User: The target is a stress-response A/B barrel domain-containing protein from Hyphomicrobiales.

Target sequence: MQHMAVFNLRYAPESSEEASFIKTIEYLGTLQGVKNYKVWRQTGAQADFAFAISMEFETVADFRSYMLNEDHLNFAYDKWYPHIRNSMDINLEEMTDKEVGRP

Starting nanobody, numbered sequentially along the chain: QVQLQESGGGLVQAGGSLRLSCAASGNTFNIVASGWYRQAPGKERELVAGIFRGGITIYADSVKGRFTISRDNAKNTVYLQMNSLKPEDTAVYYCAVVREDAVIPGLYYFYWGQGTQVTVSS

This is the structural model for those sequences.
Amino acid sequence: MQHMAVFNLRYAPESSEEASFIKTIEYLGTLQGVKNYKVWRQTGAQADFAFAISMEFETVADFRSYMLNEDHLNFAYDKWYPHIRNSMDINLEEMTDKEVGRP
Amino acid sequence: QVQLQESGGGLVQAGGSLRLSCAASGNTFNIVASGWYRQAPGKERELVAGIFRGGITIYADSVKGRFTISRDNAKNTVYLQMNSLKPEDTAVYYCAVVREDAVIPGLYYFYWGQGTQVTVSS
């Protein structure tokens, strides 16, 4: 399954605080069960969120373990929460060939 | 919009106690997390304690056993009971809340109070 968070920071675009935060969140890619971790910049005009992170988990159980992991919770409160203006969690599973009409 | 008002700060001797309050007003339905942070001069703002909807709590190691976070949902108020205060607890204490959007699941808004000063004399 795919987990994404799209977010806006409390800092001006291209500020040193923005760059520091983007570097800090690389930590999330090192947590247990996280695969294919990426940090994204929004390039669309009139988009509601400037940045995203994405990660993958083999199973829903692995994702639940990540969400409840002490290291994740501590990071979320200590390093994420203070810097975020707003965010949206997006949790996805790939649709099957049958569901999308592929033979 | 959510407005947060902290109260209960002040000057206290080492070993003393204080109770901080954070009253939320405005669009306060669907608050999913609340917390207390502190910032001493020349230092970064740091987590003190958090409380999730459902009652799960988290504490910084430096305050475990001395501080207790609690919530009164009827009053939209979060408390921080601070016991056995030390001079290193001196800081401005900030309340923070996370509100989930009423319509769009997973969309979160983050709000901060203006802060209340706590000064612990030796």

Model: All the structures and binding effects discussed here are predicted by computation, not measured.

User: In the binder's CDR3, Val103 has no steady contact. Phe110 rests against target Tyr81, Ile84, Arg85 and Asn86, and its backbone hydrogen-bonds to Arg10 and Arg85. True or false: V103L+F110N would favor binding.

Model: True, as predicted, so this becomes the template, the best design so far. Asn110 keeps the backbone bonds but packs only against target Ile84, and Leu103 makes no lasting contact. Binder Ile51 gains a backbone bond to target Tyr77, while binder Ile104 leaves target Met88. The contacts don't clearly explain the gain.

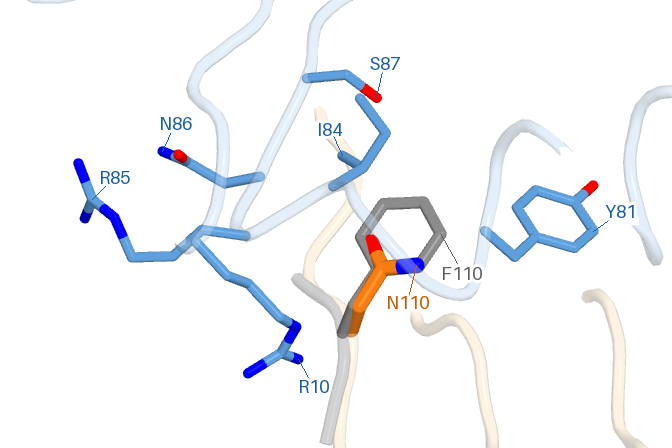
F110N near target Arg10, Tyr81, Ile84 and Arg85, with the old side chain gray, the new one orange and target residues blue. Dashes in these pictures mark polar contacts in a single prediction; the description keeps to bonds found in a majority of the models.

User: Ala33 in CDR1 touches target Tyr81. Would A33I boost affinity?

Model: Predicted affinity stays about level, and the template stands. Ile33 reaches target Tyr77 as well, and binder Ile104 regains target Met88, but the Ile51 backbone bond disappears. These changes may cancel out.

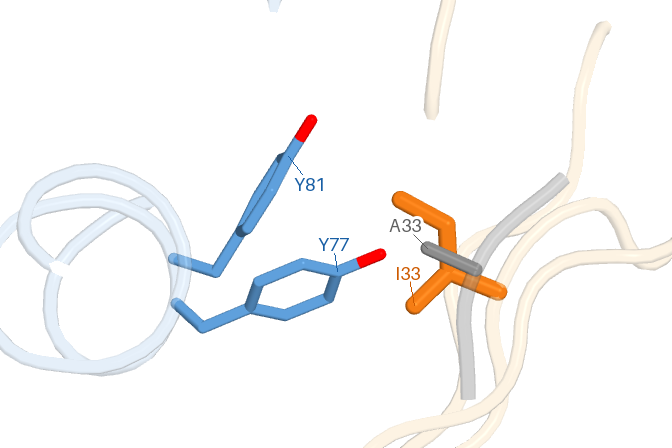
A33I beside target Tyr77 and Tyr81.

User: Ser34 in CDR1 grazes target Tyr77, and Ile58 in CDR2 lies against target Leu73 and Tyr77. How does S34L+I58M rank against the template?

Model: The template is predicted to bind far more strongly. The variant has no reliable docked arrangement to read contacts from. Flexible methionine may fit the target's helix less well than branched isoleucine, but either edit could be responsible.

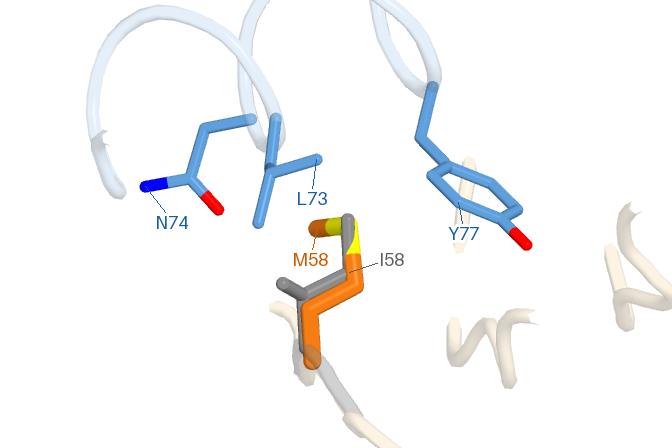
I58M laid onto the template's pose, near target Leu73, Asn74 and Tyr77.

User: Is S34Y+I51Y likely to be harmful? Ser34 brushes target Tyr77, and Ile51 in CDR2 bonds to it through its backbone.

Model: No, it is predicted to be neutral and isn't kept. Both tyrosines retain those contacts, plausibly because neither contact needs a particular side chain. Binder Ile104 touches target Met88 again, while binder Asn110 loses its bond to target Arg10 and the like-charged binder Arg45 comes near that arginine.

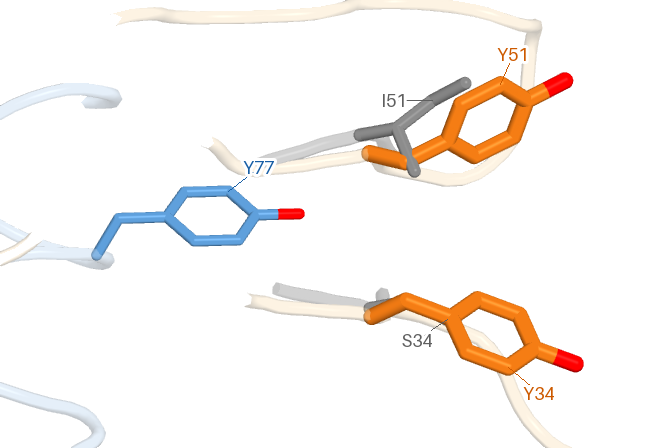
I51Y and S34Y with target Tyr77.

User: Tyr108 in CDR3 pairs its backbone with target Ser87 and leans on Asp89. Asn110 bonds to target Arg10 and Arg85 and touches Ile84. True or false: Y108L+N110K would favor binding.

Model: False; predicted binding is far weaker, with no dependable pose, so the template stays. Lysine would bring positive charge near target Arg10 and Arg85, which might repel it, though losing the Tyr108 ring could also matter.

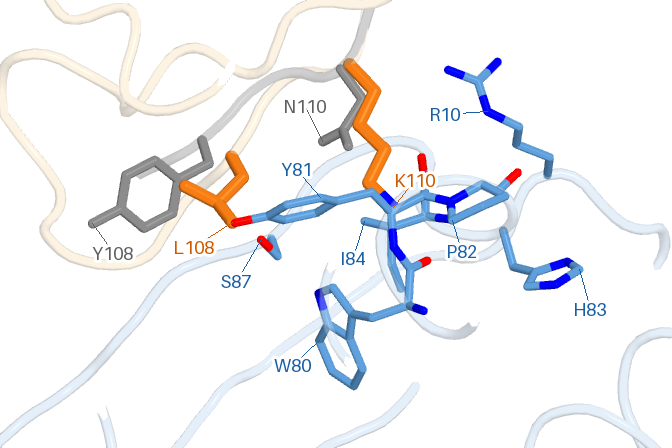
N110K and Y108L laid onto the template's pose, near target Arg10, Tyr81, Ile84 and Ser87.

User: Ala33 contacts target Tyr81, and Gly106 in CDR3 pairs its backbone with target Asp89. Would A33L+G106L raise affinity?

Model: Computed affinity is about unchanged, and neither edit is kept. Leu33 adds contact with target Tyr77, and Leu106 with Asp89. However, the binder loses Ile51's bond to Tyr77, Tyr108's packing on Asp89 and Asn110's bond to Arg10, and its Arg45 approaches Arg10. It looks like an even trade.

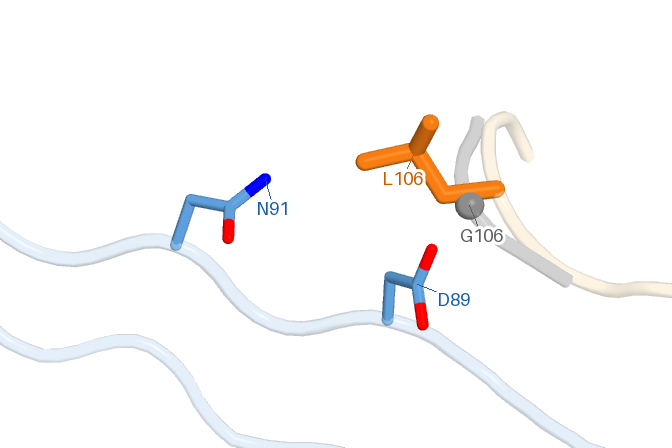
G106L beside target Asp89 and Asn91.

User: Gly106 has only its backbone bond to target Asp89, and Asn110 packs only against target Ile84. Which binds more strongly, G106N+N110Y or the template?

Model: The variant is predicted to, and becomes the template. Asn106 keeps the backbone bond and also rests on Asp89. Tyr110 keeps its backbone bonds, spreads over target Tyr81, Ile84, Arg85 and Asn86, and hydrogen-bonds to Trp80 and Ser87. A ring with a polar tip plausibly suits this mixed surface, although the two edits aren't separated.

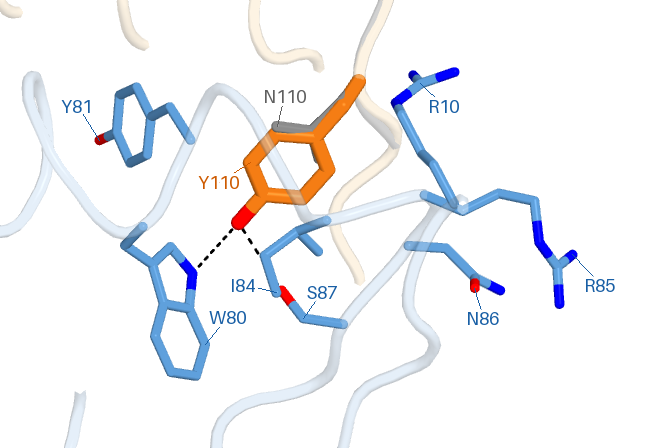
N110Y among target Arg10, Trp80, Tyr81, Ile84, Arg85, Asn86 and Ser87.

User: Phe52 in CDR2 only skims target Tyr77, while Ile58 sits against Leu73 and Tyr77. Is F52Y+I58Q likely to hurt?

Model: Yes, severely in the prediction, and it is dropped. No credible pose emerges. A polar amide at position 58 may be a poor partner for the hydrophobic side chains on that helix.

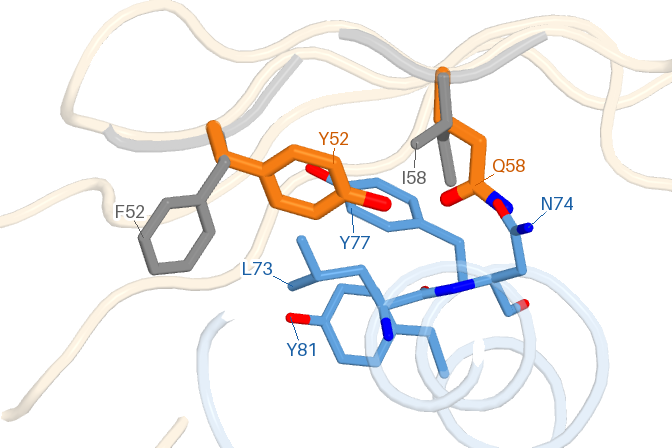
F52Y and I58Q laid onto the template's pose, near target Leu73, Asn74, Tyr77 and Tyr81.

User: Take the same pair and also change Asn106, which bonds to and rests on target Asp89. True or false: F52Y+I58Q+N106G would favor binding over the template.

Model: False; predicted binding is weaker, though less drastically, and the template holds. Tyr52 meets target Leu73 and Tyr77 and hydrogen-bonds to Tyr81. Gln58 touches Leu73 but loses Tyr77, a possible cost. Gly106 retains just the backbone bond, and the contacts don't show why it softens the loss.

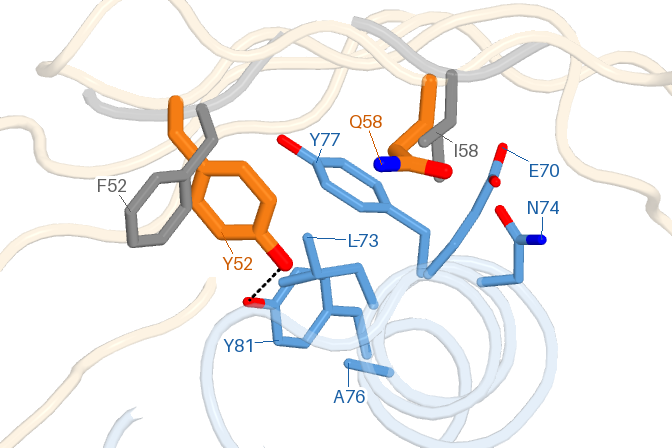
F52Y and I58Q near target Leu73, Asn74, Tyr77 and Tyr81.

User: Would I58Q+N106G boost affinity? It replaces the residues on target Leu73, Tyr77 and Asp89 but leaves Phe52.

Model: No, predicted affinity falls sharply and no trustworthy pose is found, so it is discarded. Only position 52 differs from the previous design, suggesting that Tyr52 partly compensates there. Gln58 is common to these three weaker designs, making it the likeliest cause.

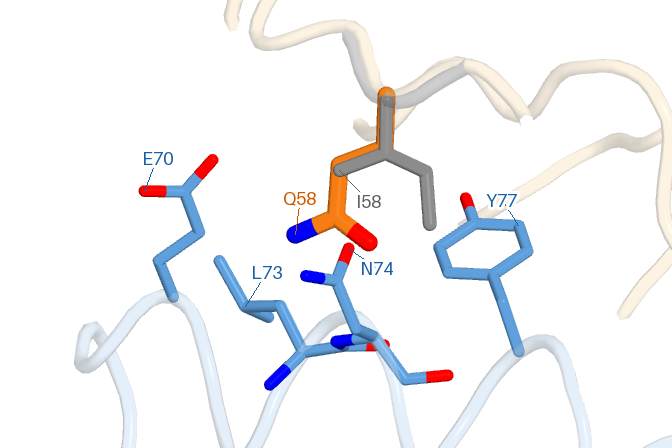
I58Q laid onto the template's pose, near target Glu70, Leu73, Asn74 and Tyr77.

User: How does I58F alone rank, replacing the isoleucine that lies on target Leu73 and Tyr77?

Model: The template is predicted to bind more strongly and stays. Phe58 touches the same residues, so the contacts don't explain the drop. Hydrophobicity seems insufficient by itself; the site may prefer isoleucine's compact, branched shape.

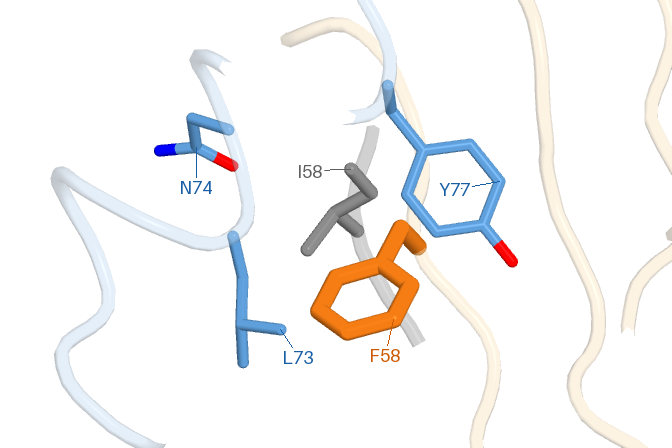
I58F beside target Leu73, Asn74 and Tyr77.

User: Is F52H likely to be harmful, given that Phe52 makes only glancing contact with target Tyr77?

Model: No, it is predicted to help, and it joins the template. The His52 backbone hydrogen-bonds to Tyr77, and binder Ala33 now packs against that tyrosine too. The smaller, more polar ring may let the loops settle closer around it.

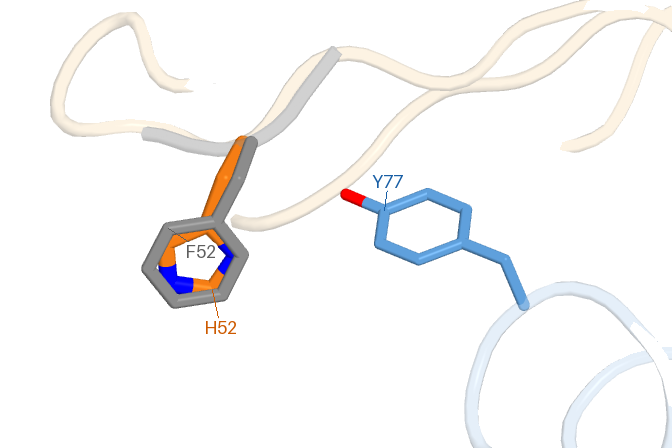
F52H with target Tyr77.

User: Gly55 in CDR2 and Arg99 in CDR3 have no persistent contact, and Asn106 bonds to and touches target Asp89. True or false: G55V+R99N+N106G would favor binding.

Model: True in the prediction, and all three are carried forward. Val55 and Asn99 stay off the target, and Gly106 keeps just the backbone bond. Binder His52 and Ile56 now pack against target Leu73. The benefit may come indirectly through loop shape, but no single edit can take the credit.

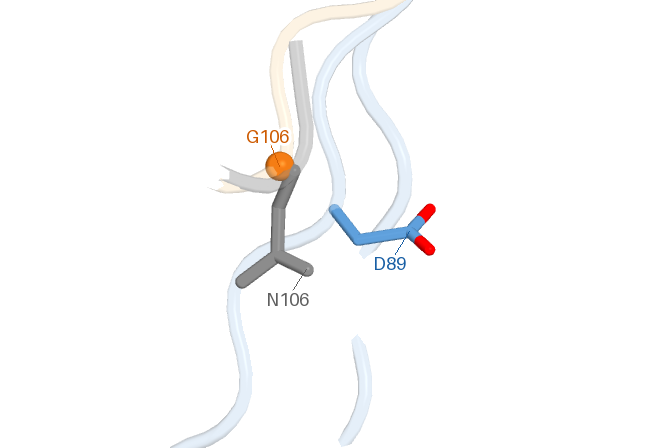
N106G beside target Asp89.

User: Tyr110 covers target Tyr81 and Ile84 through Ser87, and hydrogen-bonds to Arg10, Arg85 and Ser87. Would Y110L boost affinity?

Model: Predicted affinity stays about the same, so Tyr110 remains. Leu110 keeps the packing on Tyr81 and Ile84 and the backbone bond to Arg85. The other contacts go, and binder Arg45 nears target Arg10. Tyrosine's extra contacts therefore seem dispensable here.

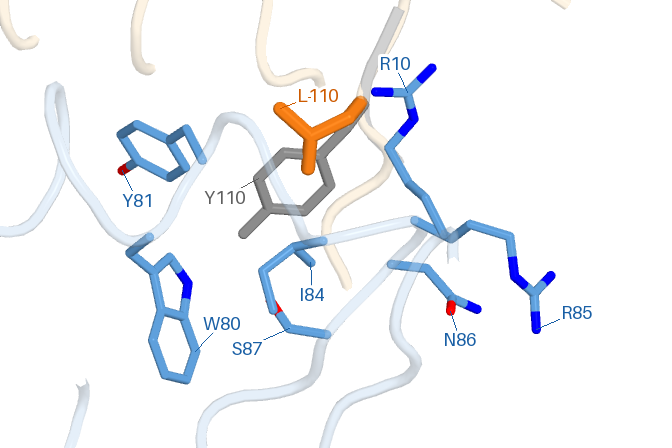
Y110L among target Arg10, Tyr81, Ile84, Arg85 and Ser87.

User: Ile104 just brushes target Met88, while Gly106 and Tyr108 pair their backbones with target Asp89 and Ser87. How does I104V+G106Y+Y108R rank?

Model: Below the template in predicted binding, so it isn't adopted. Val104 still brushes Met88, the backbone bonds survive, Tyr106 rests on Asp89, and Arg108 forms a salt bridge with it. These additions don't account for the decline, though an exposed salt bridge often gains little because both charges must shed water.

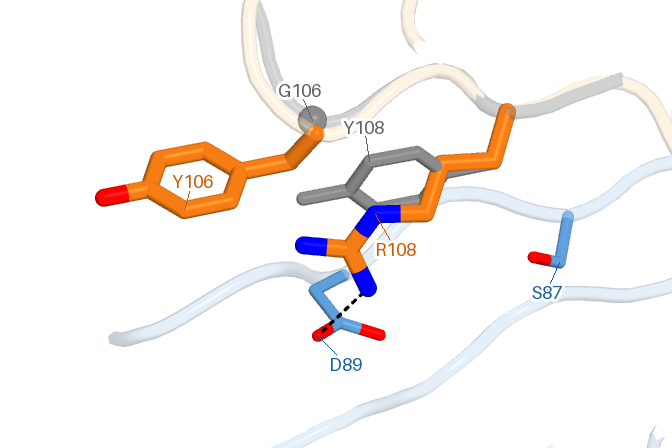
Y108R and G106Y beside target Ser87 and Asp89.

User: Ile51 bonds to target Tyr77 through its backbone, and Ile104 grazes target Met88. Is I51A+I104L likely to be harmful?

Model: Yes, predicted binding weakens, and the template is unchanged. Ala51 keeps the bond, Leu104 has no steady contact, and binder Ile58 loses its contact with target Asn74. Position 51 tolerates tyrosine in an earlier pair, so it may need bulk to support CDR2, but this edit isn't isolated.

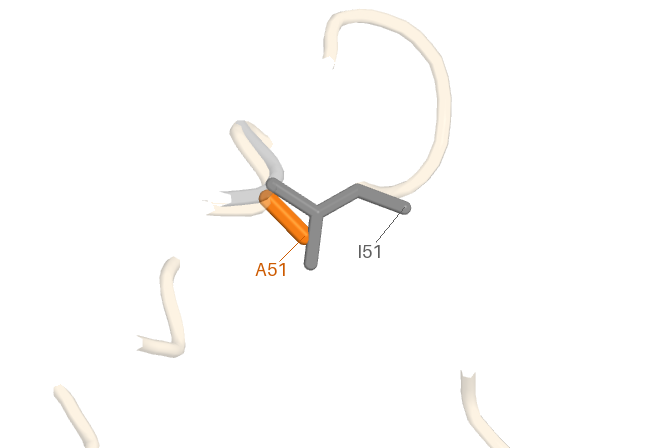
I51A, with no target residue close enough to be drawn.

User: True or false: I104F, replacing the residue that lightly touches target Met88, would favor binding.

Model: False; predicted binding is essentially unaffected, and Ile104 stays. Phe104 makes no lasting contact, so that light touch probably contributes little.

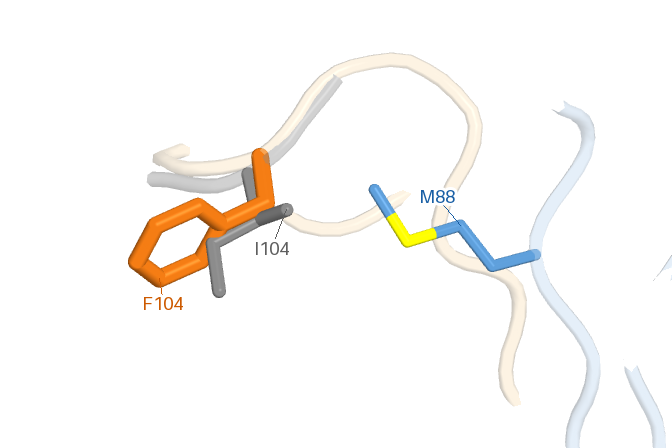
I104F near target Met88.

User: His52 packs against target Leu73 and Tyr77 and hydrogen-bonds to the latter. Tyr110 covers target Tyr81 and Ile84 through Ser87, bonding to Arg10, Arg85 and Ser87. Would H52Y+Y110W boost affinity?

Model: No, computed affinity drops steeply, and the template stands. Tyr52 leaves Tyr77 and lies on Leu68 and Leu73. Binder Ile56 also reaches Leu68, and binder Ala33 loses Tyr77 while Ser34 gains a backbone bond to it. Trp110 keeps most of the packing but none of the hydrogen bonds. The larger rings may together push the binder out of register.

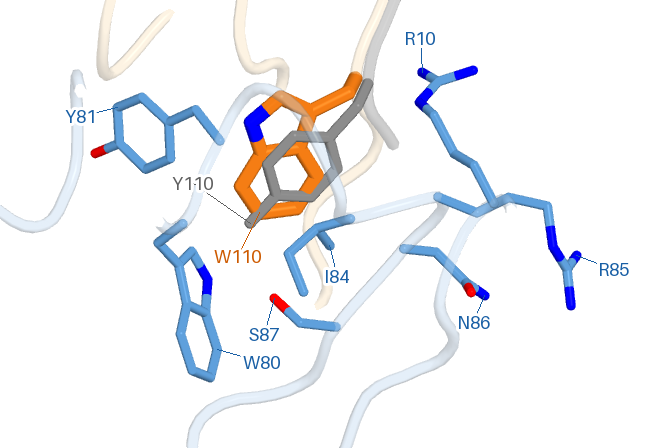
Y110W among target Arg10, Tyr81, Ile84, Arg85, Asn86 and Ser87.

User: Ile58 lies against target Leu73, Asn74 and Tyr77, and Gly106 pairs with target Asp89. Which binds more strongly, I58F+G106Q or the template?

Model: The template, according to the prediction. Gln106 keeps the backbone bond, touches Asp89 and hydrogen-bonds to target Asn91, while Phe58 loses Asn74. Since I58F alone also weakens predicted binding, it is the likelier cause.

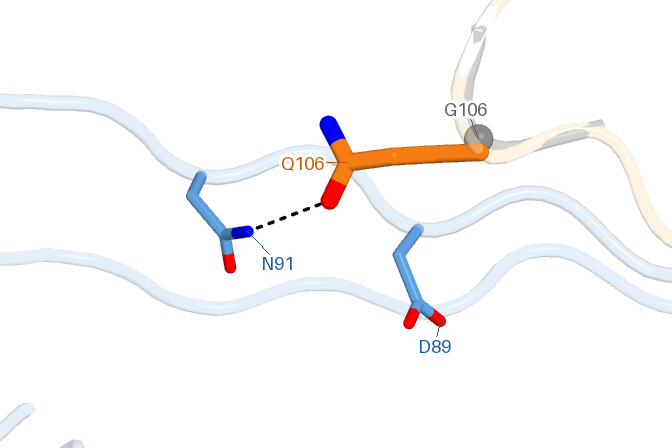
G106Q beside target Asp89 and Asn91.

User: Which design is best overall, and what does this target want?

Model: The best carries F52H+G55V+R99N+V103L+F110Y. It is predicted to bind far better than the starting nanobody, with a confidently modelled interface.

Final sequence: QVQLQESGGGLVQAGGSLRLSCAASGNTFNIVASGWYRQAPGKERELVAGIHRGVITIYADSVKGRFTISRDNAKNTVYLQMNSLKPEDTAVYYCAVVNEDALIPGLYYYYWGQGTQVTVSS

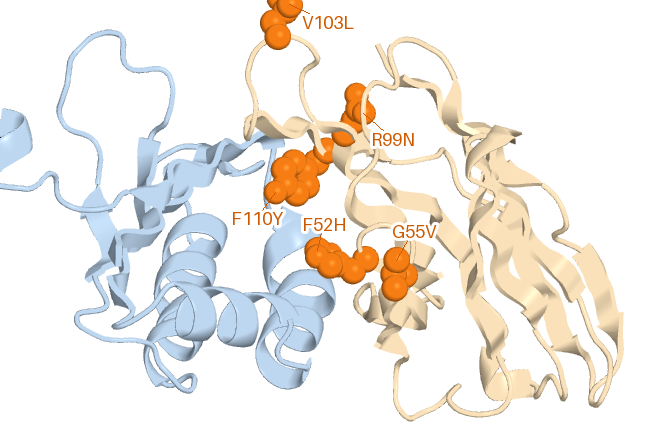
The whole final complex, with the target pale blue, the binder pale orange and side chains that differ from the start as orange spheres.

The predictions favor a binder that holds two neighboring surfaces. One is helical and centers on target Tyr77, which binder Ala33, Leu47, His52 and Ile58 surround and Tyr37, Ile51 and His52 hydrogen-bond. Binder His52, Ile56 and Ile58 cover target Leu73, while Val98 meets target Tyr81 and Trp112 meets target Pro82. Histidine is favored over phenylalanine at 52, and isoleucine at 58, where every design with methionine, glutamine or phenylalanine fares worse. Position 51 may need a bulky side chain.

The other is the target strand from Arg85 to Asp89, which pairs with the backbone of binder residues 106, 108 and 110. Glycine suffices at 106, and tyrosine is the safer choice at 108. At 110, tyrosine or leucine does about equally well against target Tyr81 and Ile84; lysine and tryptophan appear only in paired edits with far weaker predicted binding.

The predictions argue against disturbing Ile58 or the backbone pairing, and against adding contacts for their own sake: larger side chains at binder positions 33 and 104, or a salt bridge to target Asp89, bring no computed gain in these designs.